Designing an antibody against a bacterial UPF0033 domain

The binder covers a mostly helical surface of a bacterial UPF0033 domain-containing protein, where tryptophans and other nonpolar side chains lie among charged and polar ones. Every structure and binding effect here is a model's plausible guess, not a measurement.

Target: MKNEVKIDRVLDLRGWSCPWCIVKTRSWLSRMKPGQILELFGTDPEALKNLPSILKNGNDRIIEVKKYPDYHRLLIRRG

Starting antibody Fv: VH: QVQLKESGPGLVAPSQSLSITCTVSGFSRSLRIINWVRQPPGKGLEWLGMIDREDEPNYNSALKSRLSISKDNSKSQVFLKMNSLHTDDTARYYCARWEKGSTFYWGQGTTLTVSS VL: DIQMTQSPASLSASVGETVTITCRASGNLYGYLAWYQQKQGKSPQLLVYYASKLADGVPSRFSGSGSGTQYSLKINSLQPEDFGSYYCQHLFQLPLTFGGGTKLEIK

The predicted pose of the binder on its target:
């Protein structure tokens, strides 16, 4: 698969609201091995707004953000 | 209207085990995230752990070695088990569910007394 | 683990007064903090989530504020039914620890 990132885990948080969006995302990342990729789906704009600064203080990295009319999709690499 | 009700043994001897059941009923009966919280008499609230229907349970690290949280989605029930009970585990035990941030449900709680 | 320091532990005030309760966290919560009211013999009830958003059905005399590591709950024009205990809880990372509580007594 050319140009495609390997997805190790998928977390679907569409319909979830804060604080659980952040709590679950951090919990799932904490159980992943370094270098693994989390695909995250969500609908809560507060979670999308806050995740970059929250992850900045750790080793995890957002490597892709896509916004759609009704949801967002992120790829996050576990540090 | 969503309701949560805790049921447990009431009185247990030290070194024994506790099992408390949280039954969820009402309009929104899904087992999204159920939290367990306890409150010793005259003291504050202590978070014990949580579970949702699609994830493994998470525990308070101070109590992790003695706690087990499980669920039965078909019965809309969540279970709290605690081993090696001490007298300072005497408390009111609550289950609580968060719904869309602005709506939050607590059970009425069930009292556990640990006494010889 | 994030430690929560809530103050004061107890507070006496008269009906009509304004009171403020504070919580300090040992790490940045990014606004992920809730406030609860617990009346004597009752289960806790959510007052505020996201630091400043009022839960449904909560009177507008309650307000939450703060960011980072410092958060406050303010009760304007205190009413007799506001008597009880108040708790903060962070909802940022596991474990989801509570503050030690504030007992509000009406003079």
């Amino acid at each position: 698969m050319k140009n495609e990132v390997k997805i190790d885990r998928v977390l679907d948080l569409r319909g979830w609201s804060c604080p659980w969006c952040i709590v679950k995302t951090r919990s799932w990342l904490s159980r992943m091995k370094p270098g693994q990729i989390l695909e995250l789906f969500g609908t809560d704009p507060e979670a999308l707004k806050n995740l970059p600064s929250i992850l900045k203080n750790g080793n995890d990295r957002i490597i892709e953000v896509k916004k759609y009319p009704d949801y967002h999709r992120l790829l996050i690499r576990r540090g | 209207q969503v309701q949560l009700k805790e049921s447990g043994p009431g009185l247990v001897a030290p070194s024994q085990s506790l099992s408390i059941t949280c039954t969820v009923s009402g309009f929104s009966r899904s087992l999204r995230i159920i939290n367990w919280v306890r409150q010793p008499p005259g003291k504050g609230l202590e978070w014990l752990g949580m579970i949702d229907r699609e994830d493994e349970p998470n525990y308070n690290s101070a109590l992790k070695s003695r706690l087990s949280i499980s669920k039965d989605n078909s019965k809309s029930q969540v279970f709290l088990k605690m081993n090696s009970l001490h007298t300072d585990d005497t408390a009111r035990y609550y289950c609580a569910r968060w719904e869309k941030g602005s709506t939050f449900y607590w059970g009425q709680g069930t009292t556990l007394t640990v006494s010889s | 683990d994030i430690q929560m320091t809530q103050s004061p532990a107890s507070l006496s005030a008269s009906v009509g007064e304004t009171v403020t309760i504070t919580c300090r966290a040992s790490g940045n919560l990014y606004g992920y903090l809730a406030w609860y009211q617990q009346k004597q013999g009752k289960s806790p009830q959510l007052l505020v989530y996201y630091a400043s958003k009022l839960a449904d059905g909560v009177p507008s005399r309650f307000s939450g504020s703060g960011s980072g590591t410092q958060y406050s709950l303010k009760i304007n024009s205190l009413q007799p039914e506001d008597f009880g205990s108040y708790y903060c809880q962070h909802l940022f990372q596991l474990p989801l620890t509570f503050g030690g509580g504030t007992k509000l007594e009406i003079k």

Antibody residues are marked VH or VL and numbered sequentially along each chain; unmarked residues are the target's. Each mutant is built on and compared with the baseline, the best design so far.

1. Problem: What happens with phenylalanine in place of VL Tyr32 and tyrosine in place of VL Gln93? VL Tyr32 touches Cys18, Pro19 and Ile22 and hydrogen-bonds to Asn50; VL Gln93 bonds to Arg26. Solution: Predicted affinity decreases. Both replacements still touch the target, but both hydrogen bonds disappear, a plausible cause.

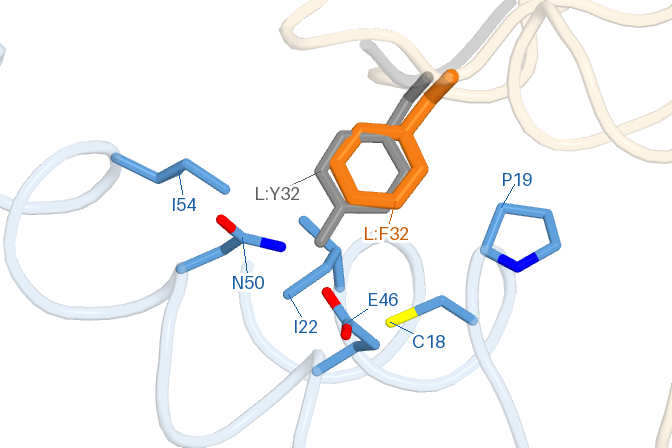
Phenylalanine in place of VL Tyr32 near Pro19 and Asn50, with old side chain gray, new orange and target residues blue. Each close-up shows one of several predicted models, with close polar atoms joined by dashes; a bond that most other predictions lack is treated as absent in the text.

2. Problem: How do aspartates fare in place of VH Gly101, whose backbone bonds to Ser17, and VL Leu96, which lies against Trp20? Solution: The pair is predicted to be severely damaging. The model cannot place this mutant confidently, though burying a charge beside Trp20 could be costly.

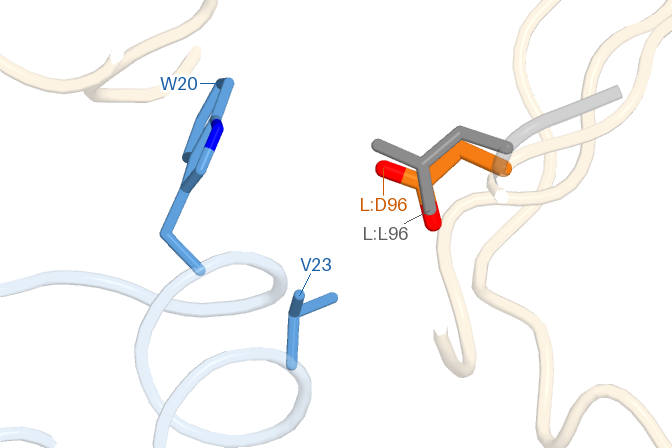
Aspartate in place of VL Leu96, with Trp20 and Val23.

3. Problem: What about aspartate in place of VH Asn58, which hydrogen-bonds to Ser27, and histidine in place of VH Gly101, Ser17's partner? Solution: This better predicted binder becomes the baseline. The aspartate keeps the Ser27 bond and adds a salt bridge to Arg31, while the histidine only grazes Ser17 and Cys18. The charge pairing may help, but neither change is tested alone.

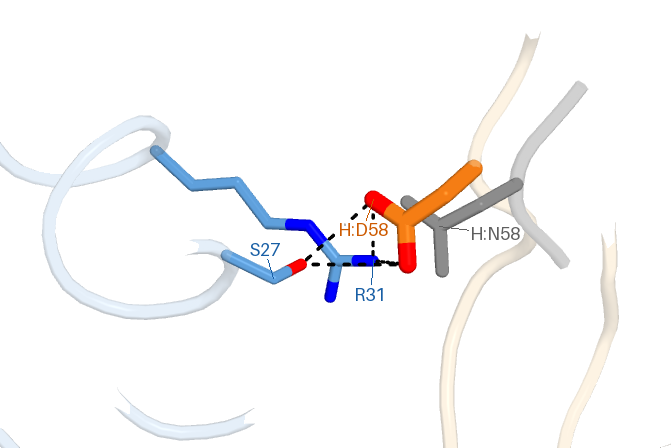
Aspartate in place of VH Asn58, with Ser27 and Arg31.

4. Problem: What follows from aspartate in place of VL Tyr32, over Cys18, Pro19 and Ile22, and phenylalanine in place of VL Leu94, against Val23? Solution: The combination is predicted to be deleterious. The phenylalanine reaches Val23 and Ser27, but the aspartate retains only Pro19, probably leaving a nonpolar patch poorly covered.

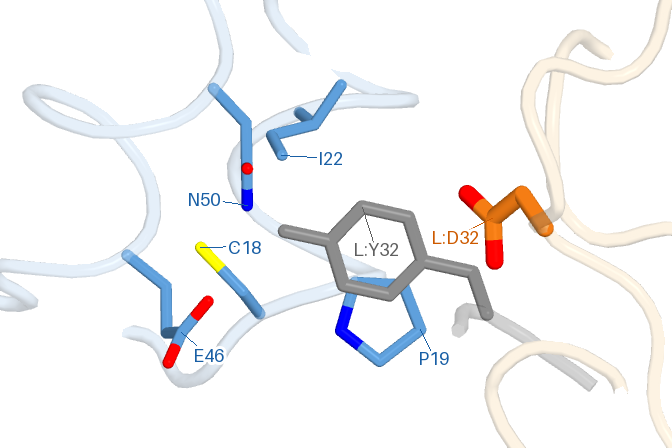
Aspartate in place of VL Tyr32, with Cys18, Pro19 and Ile22.

5. Problem: What comes of tyrosine in place of VH Asp58, partner of Ser27 and Arg31, and histidine in place of VL Tyr50, which bonds to Glu46? Solution: The pair is predicted to be neutral, and the baseline stays. The new tyrosine rests on Ser27 without the salt bridge, and the histidine hardly reaches Glu46. New links from VL Tyr32 to Glu46 and VH Glu54 to Lys24 may compensate.

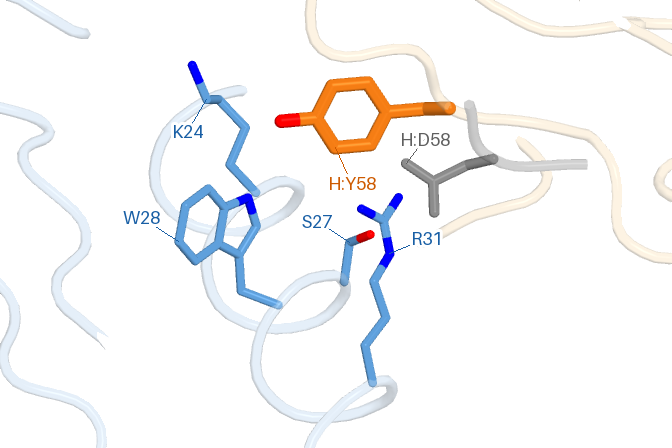
Tyrosine in place of VH Asp58, with Ser27 and Arg31.

6. Problem: What is the effect of arginine in place of VH Trp98, against Pro19 and Trp20, and methionine in place of VL Gln93, bonded to Arg26? Solution: This is a poorer predicted binder. The arginine touches Trp16 and Trp20 but leaves Pro19, and the methionine meets Arg26 without a hydrogen bond. Either loss could matter.

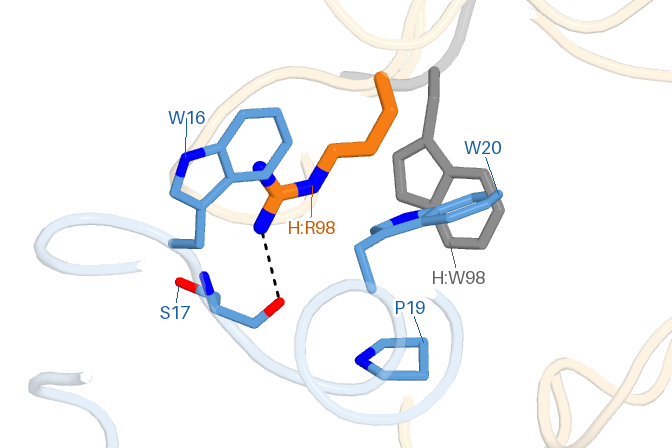
Arginine in place of VH Trp98, with Trp16, Pro19 and Trp20.

7. Problem: How about proline in place of VH Ile33, which touches Trp16 and Trp20, and valine in place of VL Phe92, which touches Arg26 and Ile54? Solution: The changes are predicted to be advantageous, and both join the baseline. The proline keeps Trp20, and the valine's backbone bonds to Arg26. VL Tyr30 gains contact with Asn50, and VL Tyr32 bonds to Glu46, so smaller side chains may let their neighbors settle closer.

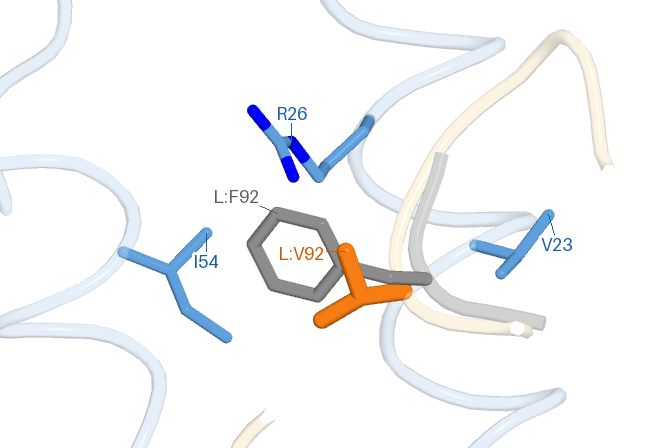
Valine in place of VL Phe92, with Arg26 and Ile54.

8. Problem: What happens with leucine in place of VL Tyr30, over Asn50, Ser53 and Ile54, and glutamate in place of VL Leu94, against Val23? Solution: Predicted affinity decreases sharply. The new leucine keeps the tyrosine's partners, but the glutamate merely brushes Val23 and Ser27. A charge probably suits that nonpolar spot badly.

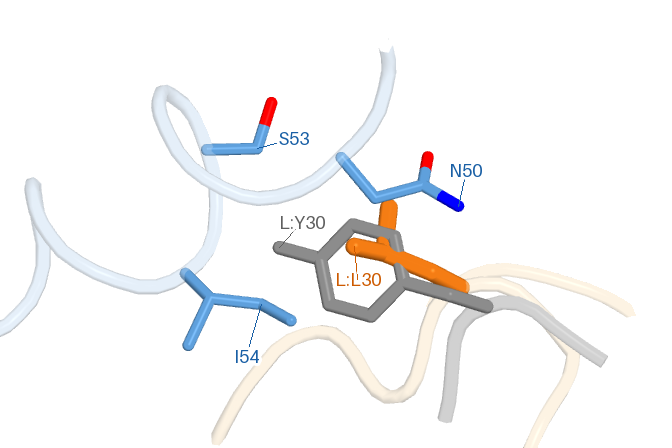
Leucine in place of VL Tyr30, with Asn50, Ser53 and Ile54.

9. Problem: And leucine in place of VL Tyr30 with methionine in place of VL Leu91, which touches Pro19? Solution: This is a much poorer predicted binder. The leucine loses Ser53, and the methionine only skims Pro19 and Val23. The leucine, shared with the previous mutant, may contribute to both results.

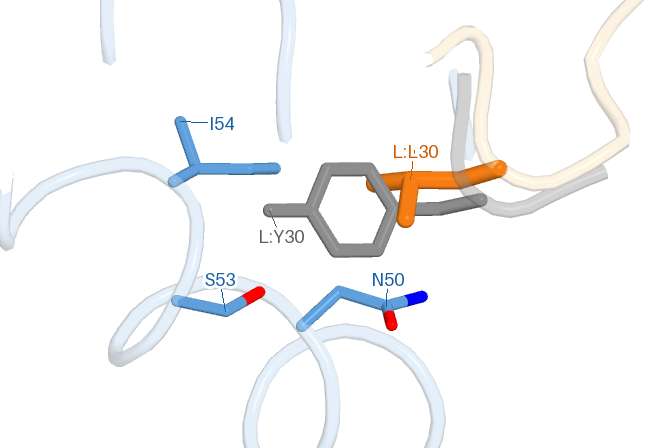
Leucine in place of VL Tyr30, near Asn50, Ser53 and Ile54.

10. Problem: How do tyrosines fare in place of VH Pro33, against Trp20, and VL Gln93, bonded to Arg26? Solution: They are predicted to be damaging. VH Tyr33 adds Trp16, while VL Tyr93 touches Arg26 and Ile54 and bonds to Asn57. As in the other mutants replacing this glutamine, its Arg26 hydrogen bond goes, which may outweigh the added contacts.

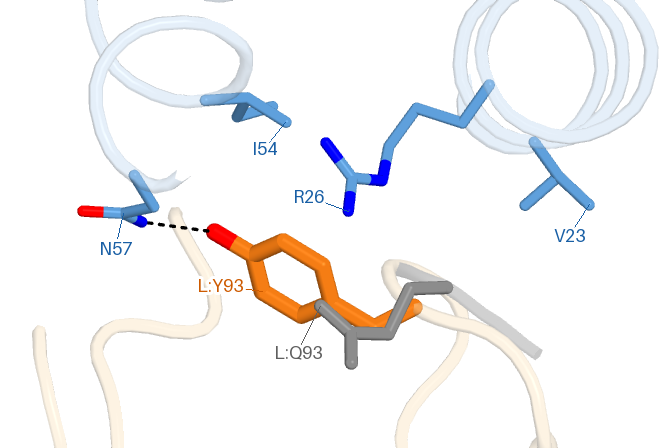
Tyrosine in place of VL Gln93, with Arg26, Ile54 and Asn57.

11. Problem: What about serine in place of VL Tyr32 and asparagine in place of VL Tyr50? Both tyrosines bond to Glu46, and the first also reaches Cys18, Pro19, Ile22 and Asn50. Solution: The pair is predicted to be strongly deleterious. The serine scarcely meets Pro19 and the asparagine makes no lasting contact; both seem too short.

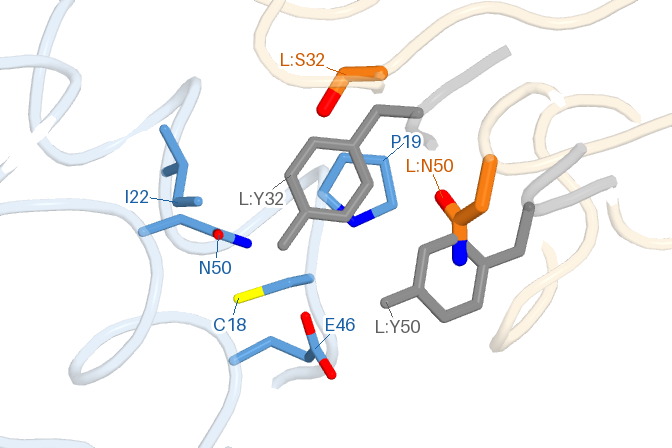
Serine in place of VL Tyr32 and asparagine in place of VL Tyr50, with Pro19 and Glu46.

12. Problem: What results from histidine in place of VL Tyr30, over Asn50, Ser53 and Ile54, and valine in place of VL Leu91, against Pro19? Solution: Predicted affinity decreases steeply. The histidine loses Asn50, while the valine keeps Pro19. Smaller side chains may fit more loosely, but the contacts hardly explain so large a drop.

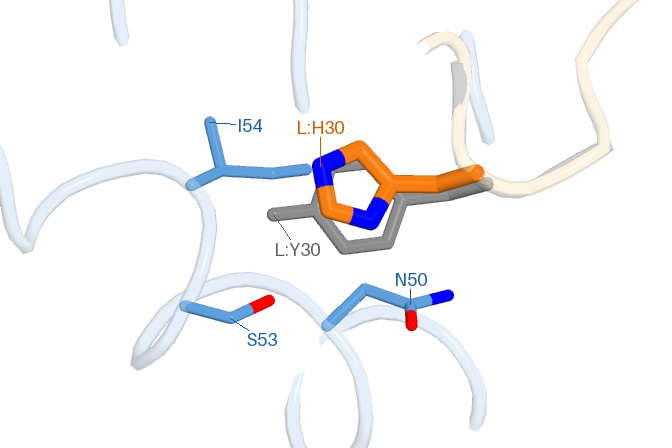
Histidine in place of VL Tyr30, with Asn50, Ser53 and Ile54.

13. Problem: What follows from threonine in place of VH Asp58, partner of Ser27 and Arg31, and tyrosine in place of VL Val92, whose backbone bonds to Arg26? Solution: The changes are predicted to be highly damaging. The threonine keeps only a hydrogen bond to Arg31. The tyrosine retains the backbone bond and touches Arg26 and Ile54, but VL Tyr30 loses Asn50 and VL Tyr32 its Glu46 bond. That reverses the gains of mutant 7, suggesting that a ring here displaces its neighbors.

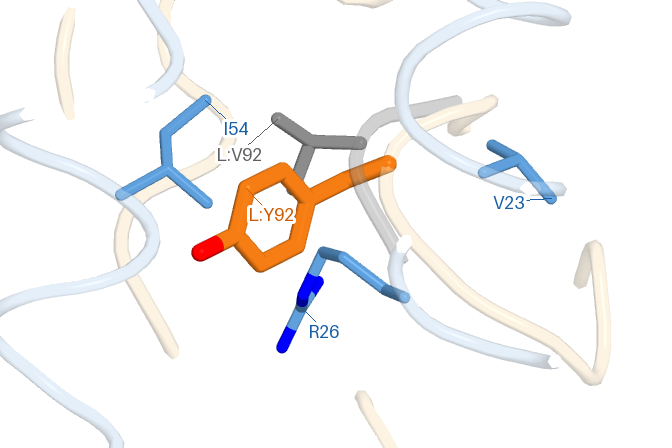
Tyrosine in place of VL Val92, with Arg26 and Ile54.

14. Problem: What do glutamine in place of VL Tyr32 and phenylalanine in place of VL Tyr50 do, where both tyrosines bond to Glu46? Solution: They give a poorer predicted binder. The phenylalanine lies against Cys18, Pro19 and Glu46, but the glutamine makes only glancing contacts. Neither hydrogen-bonds to Glu46, and VL Gln93 loses Arg26; these polar losses may be responsible.

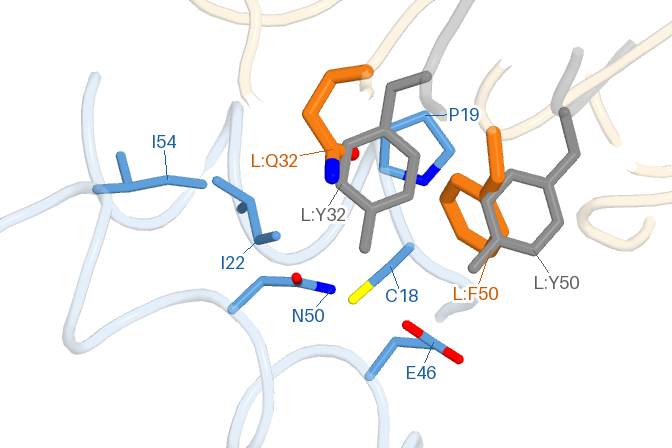
Glutamine in place of VL Tyr32 and phenylalanine in place of VL Tyr50, with Pro19 and Glu46.

15. Problem: How about tyrosine in place of VH Trp98, spanning Pro19, Trp20 and Val23, and histidine in place of VL Tyr30, over Asn50, Ser53 and Ile54? Solution: Predicted affinity decreases. The tyrosine bonds to the Ser17 backbone and keeps Trp20 but leaves Pro19 and Val23, and the histidine again misses Asn50. Smaller rings probably cover too little.

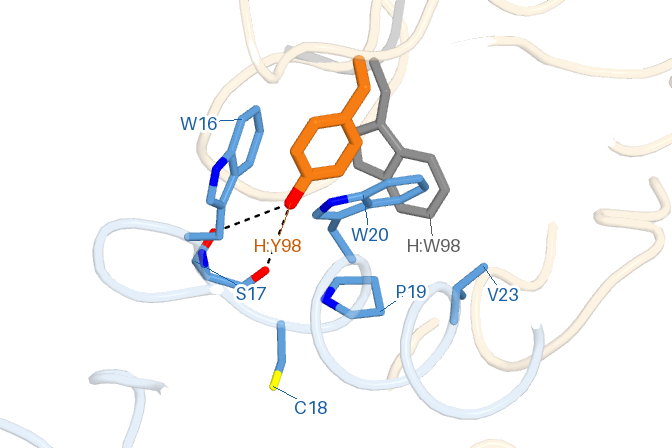
Tyrosine in place of VH Trp98, with Ser17, Pro19, Trp20 and Val23.

16. Problem: And tyrosine in place of VH Trp98 with arginine in place of VL Tyr32, where both original rings touch Pro19? Solution: The mutant is a far poorer predicted binder. The tyrosine holds Pro19 and Trp20, but the arginine touches only Asn50. Losing the cover over Cys18, Pro19 and Ile22, along with the hydrogen bonds, likely contributes.

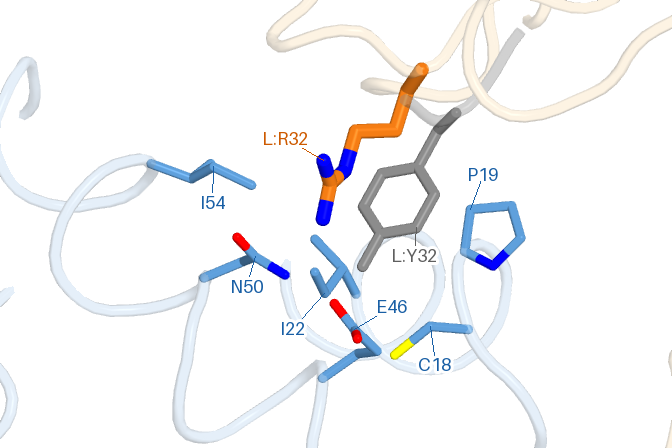
Arginine in place of VL Tyr32, with Pro19, Ile22 and Asn50.

17. Problem: What happens with arginine in place of VH Asp55, which pairs with Lys24 and bonds to Trp28, and aspartate in place of VL Leu94, against Val23? Solution: The pair is predicted to be very deleterious. The arginine finds no stable partner, perhaps repelled by Lys24, and the aspartate only grazes Val23 and Ser27, like the earlier glutamate.

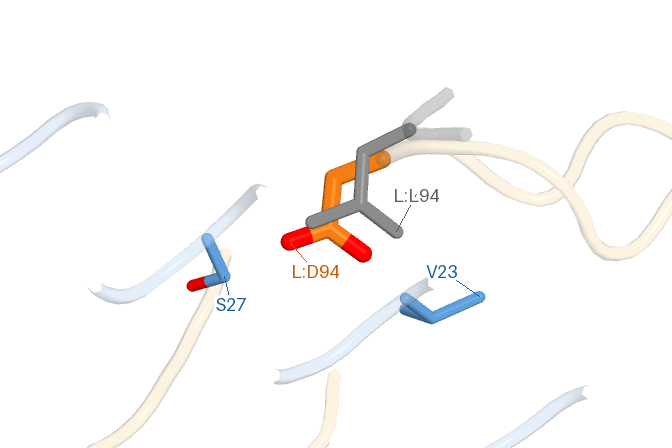
Aspartate in place of VL Leu94, with Val23 and Ser27.

The best design is mutant 7, a better predicted binder than the start, with a moderately confident modelled interface. It carries VH Pro33, VH Asp58, VH His101 and VL Val92.

Final design: VH: QVQLKESGPGLVAPSQSLSITCTVSGFSRSLRPINWVRQPPGKGLEWLGMIDREDEPDYNSALKSRLSISKDNSKSQVFLKMNSLHTDDTARYYCARWEKHSTFYWGQGTTLTVSS VL: DIQMTQSPASLSASVGETVTITCRASGNLYGYLAWYQQKQGKSPQLLVYYASKLADGVPSRFSGSGSGTQYSLKINSLQPEDFGSYYCQHLVQLPLTFGGGTKLEIK

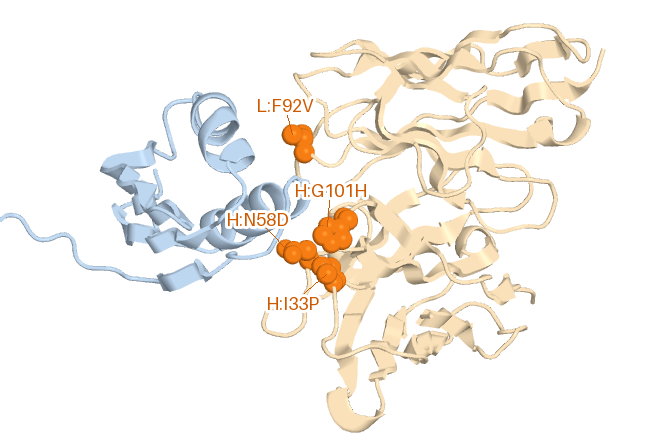
The final complex, target pale blue and binder pale orange, with changed side chains as orange spheres.

What does this target want? The changes come in pairs, so preferences at single positions are inferences. The predictions favor nonpolar cover for Pro19, Trp20 and Val23, from tryptophan at VH 98 and leucines at VL 91 and 94, with compact proline at VH 33. They favor tyrosine at VL 32, whose ring covers Cys18, Pro19 and Ile22 while its hydroxyl reaches Glu46 and Asn50, and tyrosine at VL 30 over Ser53 and Ile54.

Arg26 appears best served by glutamine at VL 93 and a small residue at VL 92. Aspartates at VH 52, 55 and 58 complement Lys24 and Arg31, although VH 58 and VL 50 tolerate a joint change. The predictions argue against acids at VL 94 or 96, arginine at VH 55, a bulky ring at VL 92, and replacing the rings at VH 98, VL 30 and VL 32.